The target is peptidyl-tRNA hydrolase from bacteria; the sequence shown may be only one domain of it.

Target sequence: MDVETHDSTPGVKQVIIVNNALKLPKGKLAAQVAHAAVAAFLEADEPVQRDWLADGMPKIVLKADDEEKLLALEALAQAQAIPAYLVADAGKTVLAEGTITCLGLGPAVEDALDALTGDLKLL

Starting binder, a minibinder of 81 residues: SSLSAEERIKEMIKVAPNLYNSLERLLEYKAKKNPGSSFTKEKVRNILEEVKKAFAELIANGGTESDVREVYAEILEEVLQ

Computed backbone of the complex, before any changes:
């Protein structure tokens, strides 16, 4: 078995950003993050999807202070053609309908995601 | 590019609405959140009309998807200052 190199394909990951101003119960938070991961994945090109799946679906979960930060990051991601999906609450909870709960970014090249989200803390 | 003008327009019609909608959501949120700020409803409308005009001009002049995203990024940088 040959030694595998990591230089032939840039590393890809996904970044999920939670609206930390919302005090979501853990179960709701987990469901929203899962929604963001799947929906953002579906926006990515097939080769990037395959690489990310083969790498074990690497992802990190970060937090933002408010909805405005999520909207700004989504717009910035769109400017760079980075897969992005805003998850909105459907109004079946205590949240107002249309409240943005989290943002899924990627899968995409790690450096591009780091440039976009490097100022955010882990959840 | 090897794409015809009509094909380029169709591709940009798919990308441009997504970019426009993202900016619209951000600007409308800023206007609602900060009613005493410079982001009045009138200013938001004016920014969005200028974006539509800029995208239409790029498409009419043979601009690419990359050109549209670059103009969009410049607008975002100003909005986010």
């Amino acid at each position: 078995m040959d030694v595998e190199t990591h230089d032939s394909t840039p590393g890809v990951k996904q970044v999920i950003i939670v609206n930390n101003a919302l005090k979501l119960p853990k179960g709701k938070l987990a469901a929203q993050v899962a929604h963001a991961a799947v929906a953002a994945f579906l926006e990515a090109d097939e080769p990037v999807q395959r690489d990310w799946l083969a790498d074990g679906m690497p992802k990190i979960v970060l937090k933002a202070d408010d909805e405005e930060k999520l909207l700004a990051l989504e717009a910035l991601a769109q400017a760079q053609a980075i897969p992005a999906y805003l998850v909105a609450d459907a109004g079946k909870t205590v949240l107002a309908e249309g409240t943005i709960t989290c943002l899924g970014l990627g899968p995409a090249v790690e450096d591009a995601l780091d440039a976009l989200t490097g100022d955010l803390k882990l959840l | 590019s090897s794409l015809s003008a009509e094909e380029r327009i169709k591709e940009m019609i798919k990308v441009a609405p997504n970019l426009y909608n993202s900016l619209e959501r951000l600007l409308e949120y800023k206007a609602k959140k900060n009613p005493g700020s410079s982001f009045t409803k009138e200013k938001v409308r004016n920014i969005l009309e200028e974006v539509k005009k800029a995208f239409a001009e790029l498409i009419a002049n043979g601009g690419t998807e990359s050109d549209v995203r670059e103009v969009y990024a410049e607008i975002l940088e100003e909005v986010l200052q």

No binding was measured for anything described here: the structures, the contacts and the effects of every change are all computed predictions.

## Candidate 1: lysine 53 to aspartate

Problem: Lys53 sits on the binder's second helix and has no steady contact with the target. The substitution reverses its charge. Tell me whether lysine 53 to aspartate is predicted to leave the binder binding the target better or worse than the best design so far, which here is the starting design.

Solution: Better, by prediction, so Asp53 is carried forward. The new side chain has no steady target contact either, so the interface doesn't explain the gain. Any benefit would have to be indirect, and its source stays open.

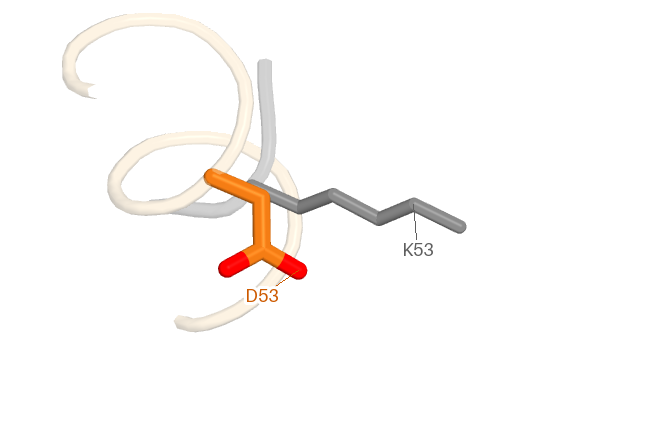
Lysine 53 to aspartate, with the old side chain in gray and the new one in orange; target residues are drawn in blue in these close-ups, but none is near enough to appear here. These views use one predicted model apiece and draw its polar contacts as dashes; the text follows the consensus of the predictions, so the two can differ.

## Candidate 2: tyrosine 29 to asparagine, with arginine 69 to asparagine

Problem: Two substitutions arrive together. On the binder's first helix, Tyr29 packs against Glu67, Glu68 and Leu71 of the target. On its third helix, Arg69 hydrogen-bonds to the backbone of the target's Gln78 and packs against Ala79 and Ala81. Does replacing both with asparagine compromise the predicted recognition of the target?

Solution: Yes, recognition is predicted to be badly compromised, and the best design so far stays as it was. Asn29 hydrogen-bonds to Glu67 but keeps packing only against Leu71, while Asn69 has just a marginal contact with Ala79. The binder's Lys30 also stops packing against Glu68. Asparagine is smaller than either residue it replaces, so lost contact area is a likely cause, but the pair can't show which position matters more.

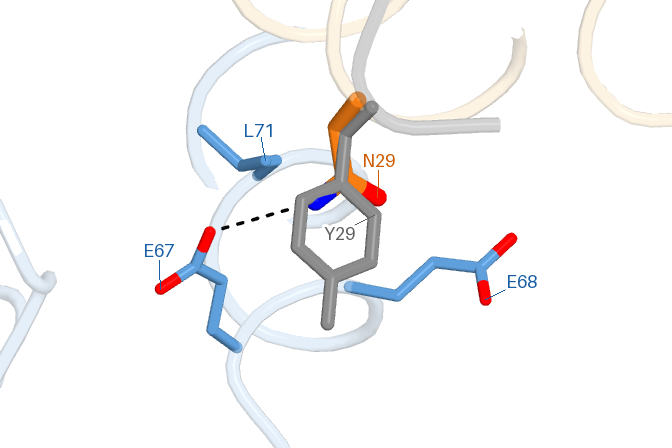
Tyrosine 29 to asparagine, shown with target residues Glu67, Glu68 and Leu71.

## Candidate 3: serine 22 to alanine

Problem: Ser22, on the binder's first helix, hydrogen-bonds to the target's Glu74 and packs against Ala75. Alanine has no hydroxyl. What would you expect if serine 22 to alanine were applied to the binder and then tested against the target?

Solution: Expect roughly unchanged binding, according to the prediction; the best design so far is kept. Ala22 still packs against Ala75, and only the hydrogen bond to Glu74 is gone. The likely reading is that this hydrogen bond adds little, and that a small side chain is enough here.

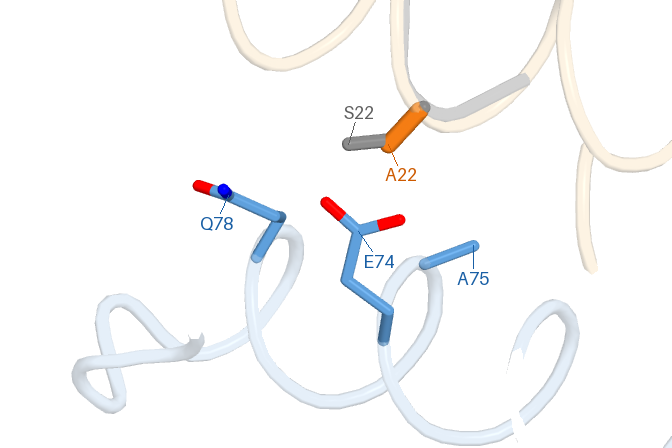
Serine 22 to alanine, shown with target residues Glu74, Ala75 and Gln78.

## Candidate 4: tyrosine 29 to phenylalanine

Problem: This substitution returns to Tyr29, which packs against the target's Glu67, Glu68 and Leu71. Phenylalanine keeps the aromatic ring and drops the hydroxyl. Tell me whether tyrosine 29 to phenylalanine is predicted to leave the binder binding the target better or worse than the best design so far.

Solution: Neither; predicted binding looks about equal, and the best design so far doesn't change. Phe29 packs against the same three target residues. The ring probably does most of the work at this position, with the hydroxyl contributing little.

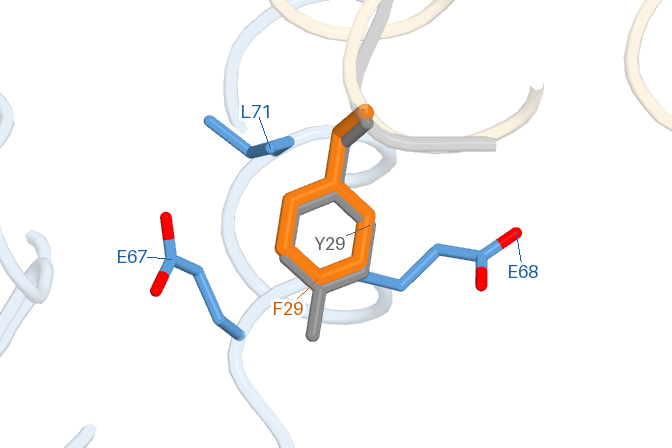
Tyrosine 29 to phenylalanine, shown with target residues Glu67, Glu68 and Leu71.

## Candidate 5: leucine 76 to phenylalanine

Problem: Leu76, on the binder's third helix, packs against Ala75 and Leu76 of the target. (The two chains each have a residue 76, and both are leucine.) Phenylalanine is also nonpolar, but larger. Does leucine 76 to phenylalanine compromise the predicted recognition of the target?

Solution: Yes, recognition is predicted to be severely compromised, and the substitution is dropped. Phe76 still packs against the same two target residues, so its own contacts don't account for the fall. Elsewhere, the binder's Lys30 no longer packs against Glu68. Perhaps the bulkier ring fits poorly and shifts the binder slightly, though this is only an inference.

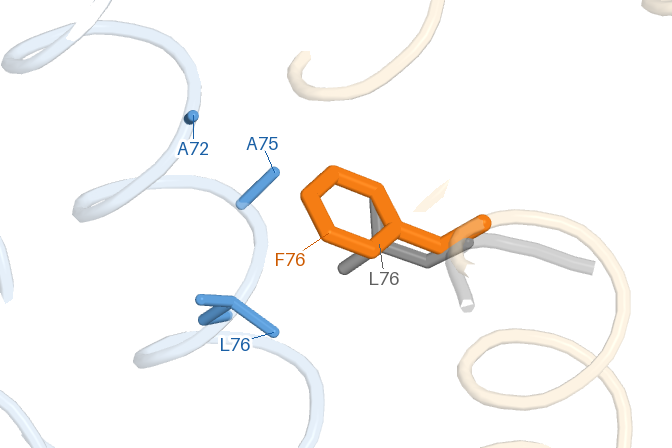
Leucine 76 to phenylalanine in the binder, shown with target residues Ala72, Ala75 and Leu76.

## Candidate 6: arginine 69 to leucine

Problem: Arg69 on the binder's third helix hydrogen-bonds to the backbone of the target's Gln78 and packs against Ala79 and Ala81. Leucine can pack but can't form a side-chain hydrogen bond. What would you expect if arginine 69 to leucine were applied to the binder and then tested against the target?

Solution: Expect weaker binding, by prediction, so Arg69 stays. Leu69 packs against Ala79 alone; the hydrogen bond to Gln78 and the contact with Ala81 are both gone. A shorter, nonpolar side chain probably can't replace what the long, polar arginine offers.

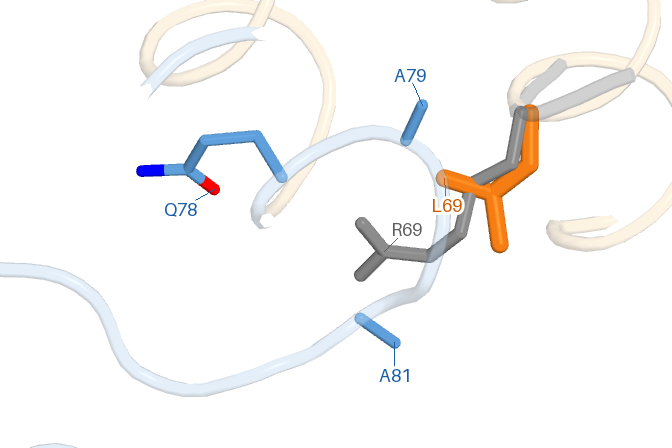
Arginine 69 to leucine, shown with target residues Gln78, Ala79 and Ala81.

## Candidate 7: leucine 26 to aspartate

Problem: Leu26, on the binder's first helix, packs against the target's Leu71 and Ala72, a nonpolar patch. Aspartate is shorter and negatively charged. Tell me whether leucine 26 to aspartate is predicted to leave the binder binding the target better or worse than the best design so far.

Solution: Worse, and by a wide margin in the prediction, so Leu26 stays. The model doesn't settle on a trustworthy placement for the altered binder, so there are no new contacts to interpret. A charged group set against nonpolar leucine and alanine is the likely trouble.

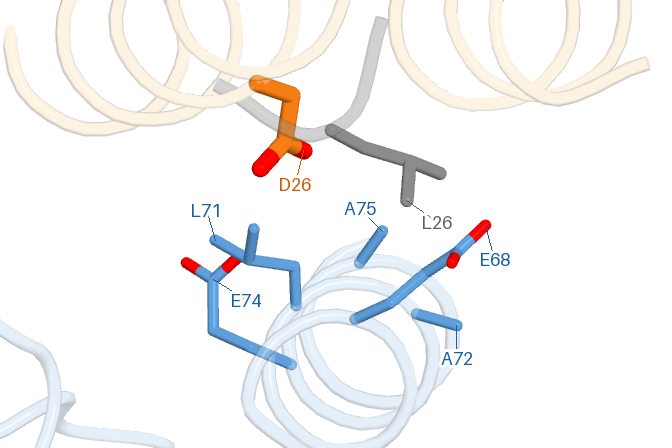
Leucine 26 to aspartate, shown with target residues Glu68, Leu71, Ala72, Glu74 and Ala75.

## Candidate 8: leucine 26 to phenylalanine

Problem: The same Leu26, packed against Leu71 and Ala72 of the target, now becomes a larger nonpolar residue. Does leucine 26 to phenylalanine compromise the predicted recognition of the target?

Solution: Yes, recognition is predicted to be compromised, though less than with aspartate, and the best design so far stands. Phe26 packs against the same two residues, while the binder's Lys30 loses its packing against Glu68. Nonpolar character seems to suit this spot, but the extra size probably doesn't.

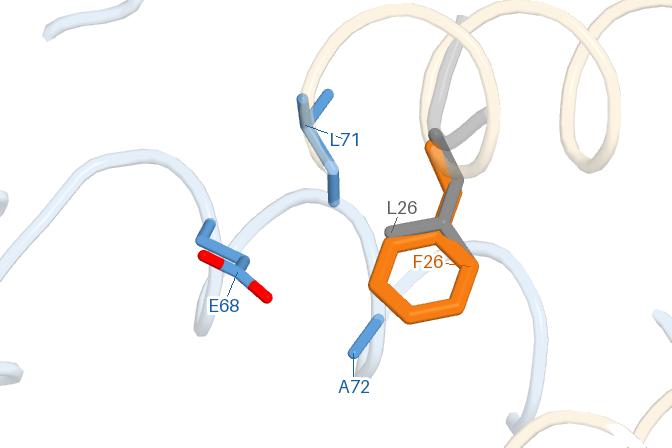
Leucine 26 to phenylalanine, shown with target residues Glu68, Leu71 and Ala72.

## Candidate 9: arginine 25 to phenylalanine

Problem: Arg25, on the binder's first helix, forms a salt bridge with the target's Glu74 and packs against Leu86. Phenylalanine gives up the positive charge for an aromatic ring. What would you expect if arginine 25 to phenylalanine were applied to the binder and then tested against the target?

Solution: Expect much weaker binding, the prediction says, and Arg25 is retained. Phe25 packs against Leu71 and Ile100 instead, and the binder's Lys30 stops packing against Glu68. The new nonpolar contacts apparently don't make up for losing the charge pairing with Glu74.

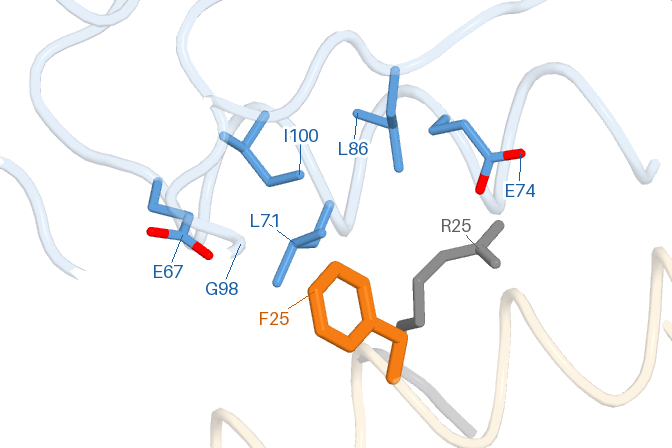
Arginine 25 to phenylalanine, shown with target residues Glu67, Leu71, Glu74, Leu86, Gly98 and Ile100.

## Candidate 10: arginine 69 to glutamate

Problem: Arg69 is up again, with its hydrogen bond to the backbone of the target's Gln78 and its packing against Ala79 and Ala81. This time the positive charge becomes a negative one. Tell me whether arginine 69 to glutamate is predicted to leave the binder binding the target better or worse than the best design so far.

Solution: Much worse, by prediction, so the arginine is kept. Glu69 stays near Gln78, Ala79 and Ala81 but makes only slight contact with them, and the hydrogen bond disappears. The shorter, oppositely charged side chain is likely a poor stand-in for arginine.

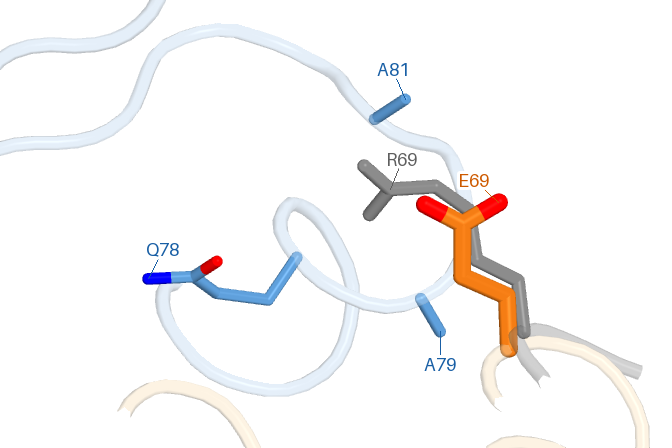
Arginine 69 to glutamate, shown with target residues Gln78, Ala79 and Ala81.

## Candidate 11: asparagine 18 to lysine

Problem: Asn18, on the binder's first helix, makes only a glancing contact with the target's Gln78. Lysine is longer and positively charged. Does asparagine 18 to lysine compromise the predicted recognition of the target?

Solution: No, recognition is predicted to improve, and Lys18 joins Asp53 in the best design so far. Lys18 forms a salt bridge with the target's Glu43, which asparagine did not contact. Opposite charges attract, and that is the likely source of the gain.

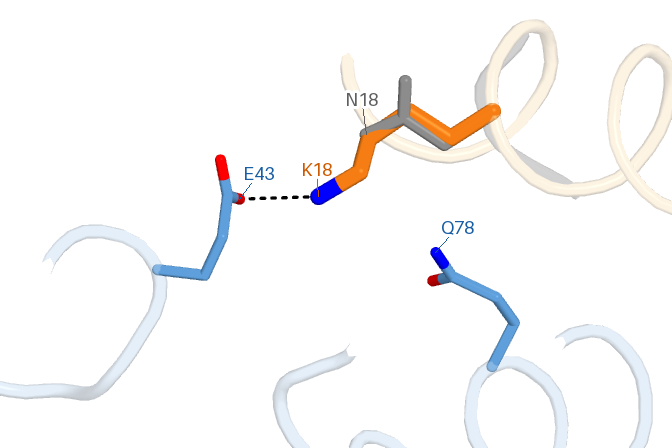
Asparagine 18 to lysine, shown with target residues Glu43 and Gln78.

## Candidate 12: leucine 19 to glutamine, with arginine 69 to tyrosine

Problem: Leu19, on the binder's first helix, packs against the target's Gln78. Arg69 hydrogen-bonds to the backbone of that same Gln78 and packs against Ala79 and Ala81. What would you expect if leucine 19 to glutamine and arginine 69 to tyrosine were applied together and then tested against the target?

Solution: Expect far weaker binding, on the prediction, with the best design so far unchanged. Yet contacts are gained: Gln19 packs against Gln78 and hydrogen-bonds to its backbone, the binder's Lys18 packs there too, and its Tyr72 packs against Gln78 and hydrogen-bonds to the backbone of Ala75. Tyr69 keeps only the packing against Ala81. The new contacts evidently don't compensate, and the pair alone can't say which substitution costs more.

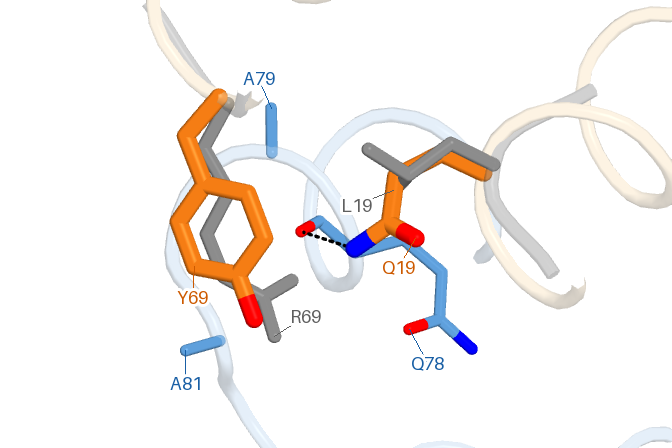
Leucine 19 to glutamine and arginine 69 to tyrosine, shown with target residues Gln78, Ala79 and Ala81.

## Candidate 13: leucine 19 to glutamine

Problem: Here the change at Leu19, which packs against the target's Gln78, is made alone, with Arg69 left in place. Tell me whether leucine 19 to glutamine is predicted to leave the binder binding the target better or worse than the best design so far.

Solution: Far worse, as predicted, so Leu19 remains. Gln19 has only a faint contact with Gln78, although Lys18 now packs against Gln78, and Tyr72 packs against Ala75 and hydrogen-bonds to its backbone. This substitution is therefore harmful by itself in the model, probably because a polar side chain replaces a nonpolar one that packed well.

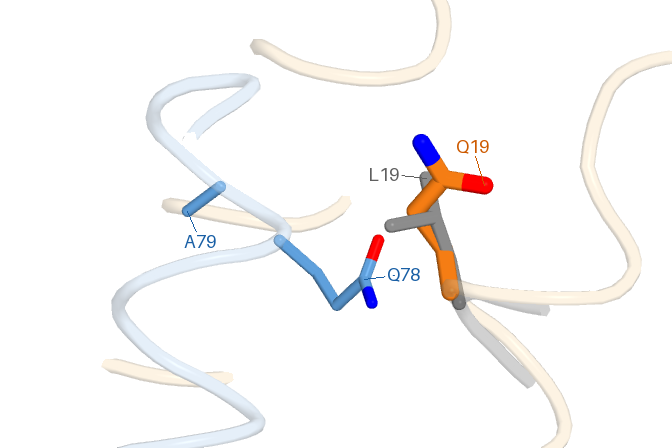
Leucine 19 to glutamine, shown with target residues Gln78 and Ala79.

## Candidate 14: leucine 19 to tyrosine

Problem: Leu19 and its packing against the target's Gln78 are tested once more, now with a large aromatic residue. Does leucine 19 to tyrosine compromise the predicted recognition of the target?

Solution: Yes, recognition is predicted to be heavily compromised, and leucine stays. Tyr19 does pack against Gln78, and the binder's Arg69 and Tyr72 gain packing nearby. But Lys18 loses its salt bridge with Glu43, and Ser22 loses its contacts with Glu74 and Ala75. The bulkier side chain probably disturbs its neighbors on the helix.

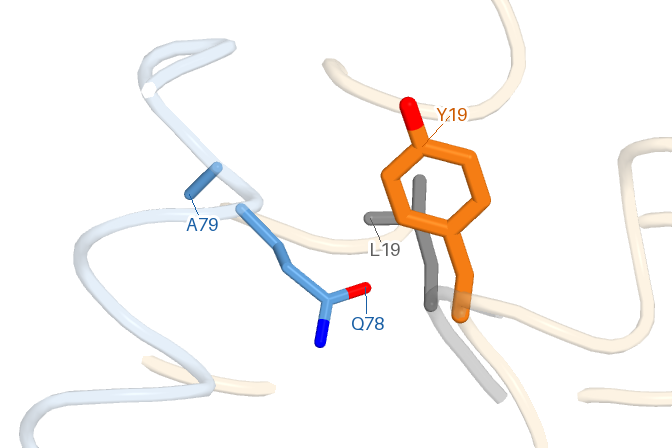
Leucine 19 to tyrosine, shown with target residues Gln78 and Ala79.

## Candidate 15: lysine 18 to glutamate, with arginine 69 to lysine

Problem: Lys18 forms a salt bridge with the target's Glu43, and Arg69 hydrogen-bonds to the backbone of Gln78 while packing against Ala79 and Ala81. One substitution reverses a charge; the other preserves it. What would you expect if lysine 18 to glutamate and arginine 69 to lysine were applied together and then tested against the target?

Solution: Expect much weaker binding, by prediction; neither change is kept. Glu18 has little contact with Gln78 and no salt bridge, and Lys69 only skims Gln78, Ala79 and Ala81. Tyr72 gains packing and a backbone hydrogen bond at Ala75. A negative charge at position 18 can't pair with Glu43, a likely part of the loss, but the two effects aren't separated.

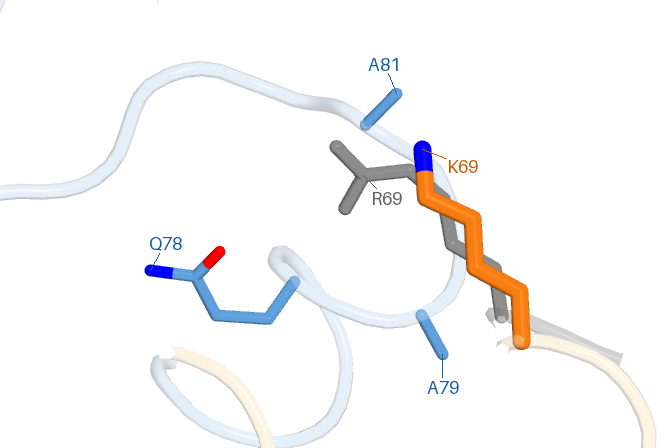
Arginine 69 to lysine, one of the two substitutions, shown with target residues Gln78, Ala79 and Ala81.

## Candidate 16: asparagine 34 to tyrosine, with tyrosine 72 to leucine

Problem: Asn34 lies in the loop after the binder's first helix and has no steady target contact. Tyr72, on the third helix, packs against the target's Ala79. Tell me whether asparagine 34 to tyrosine and tyrosine 72 to leucine together are predicted to leave the binder binding the target better or worse than the best design so far.

Solution: Better, by prediction, and both are carried forward. Tyr34 packs against Glu68 and hydrogen-bonds to it, Leu72 packs against Gln78 and Ala79, and the binder's Leu80 gains packing against Ala72. The added contacts plausibly explain the gain, but the share due to each substitution is unknown.

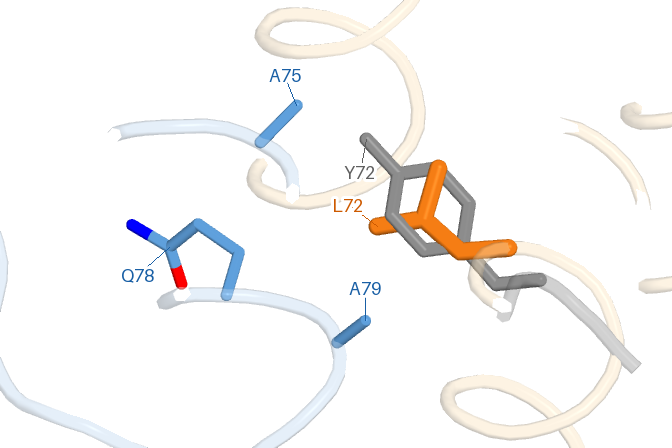
Tyrosine 72 to leucine, one of the two substitutions, shown with target residues Ala75, Gln78 and Ala79.

## The final design

The overall best is the design from candidate 16, carrying Lys18, Tyr34, Asp53 and Leu72. It is predicted to bind far better than the starting design.

Final binder sequence: SSLSAEERIKEMIKVAPKLYNSLERLLEYKAKKYPGSSFTKEKVRNILEEVKDAFAELIANGGTESDVREVLAEILEEVLQ

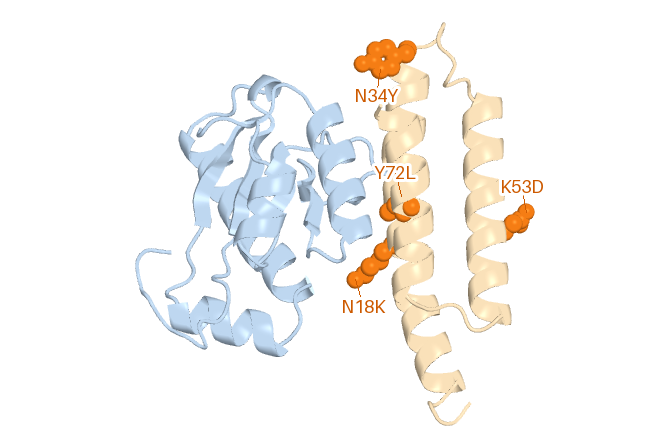
The whole final complex, with the target in pale blue, the binder in pale orange, and the side chains that differ from the start as orange spheres.

## What this target wants from a binder

The predictions favor a first helix that mixes nonpolar packing with positive charge. Leucine suits positions 19 and 26: a polar or a larger replacement hurts at both. Position 29 wants an aromatic ring, with or without a hydroxyl, and position 22 accepts serine or alanine equally.

The target's surface here is rich in acids, which suits positive side chains. Arginine at 25 pairs with Glu74, and lysine at 18 pairs with Glu43. Lys30 and Lys33 also form modelled salt bridges, with Glu68 and with Asp66 and Glu68, though neither was varied.

On the third helix, position 69 favors arginine: leucine and glutamate are each predicted to be worse, while asparagine, tyrosine and lysine failed only alongside other changes. Position 76 favors leucine over phenylalanine. Tyrosine at 34 and leucine at 72 look helpful as a pair, and aspartate at 53 helps for reasons the contacts don't show.

What to avoid, then, is charge or extra bulk at the packed leucines, and the loss of the positive charges that face the target's acids. New contacts alone are no guarantee: several candidates gained some and were still predicted to bind far worse.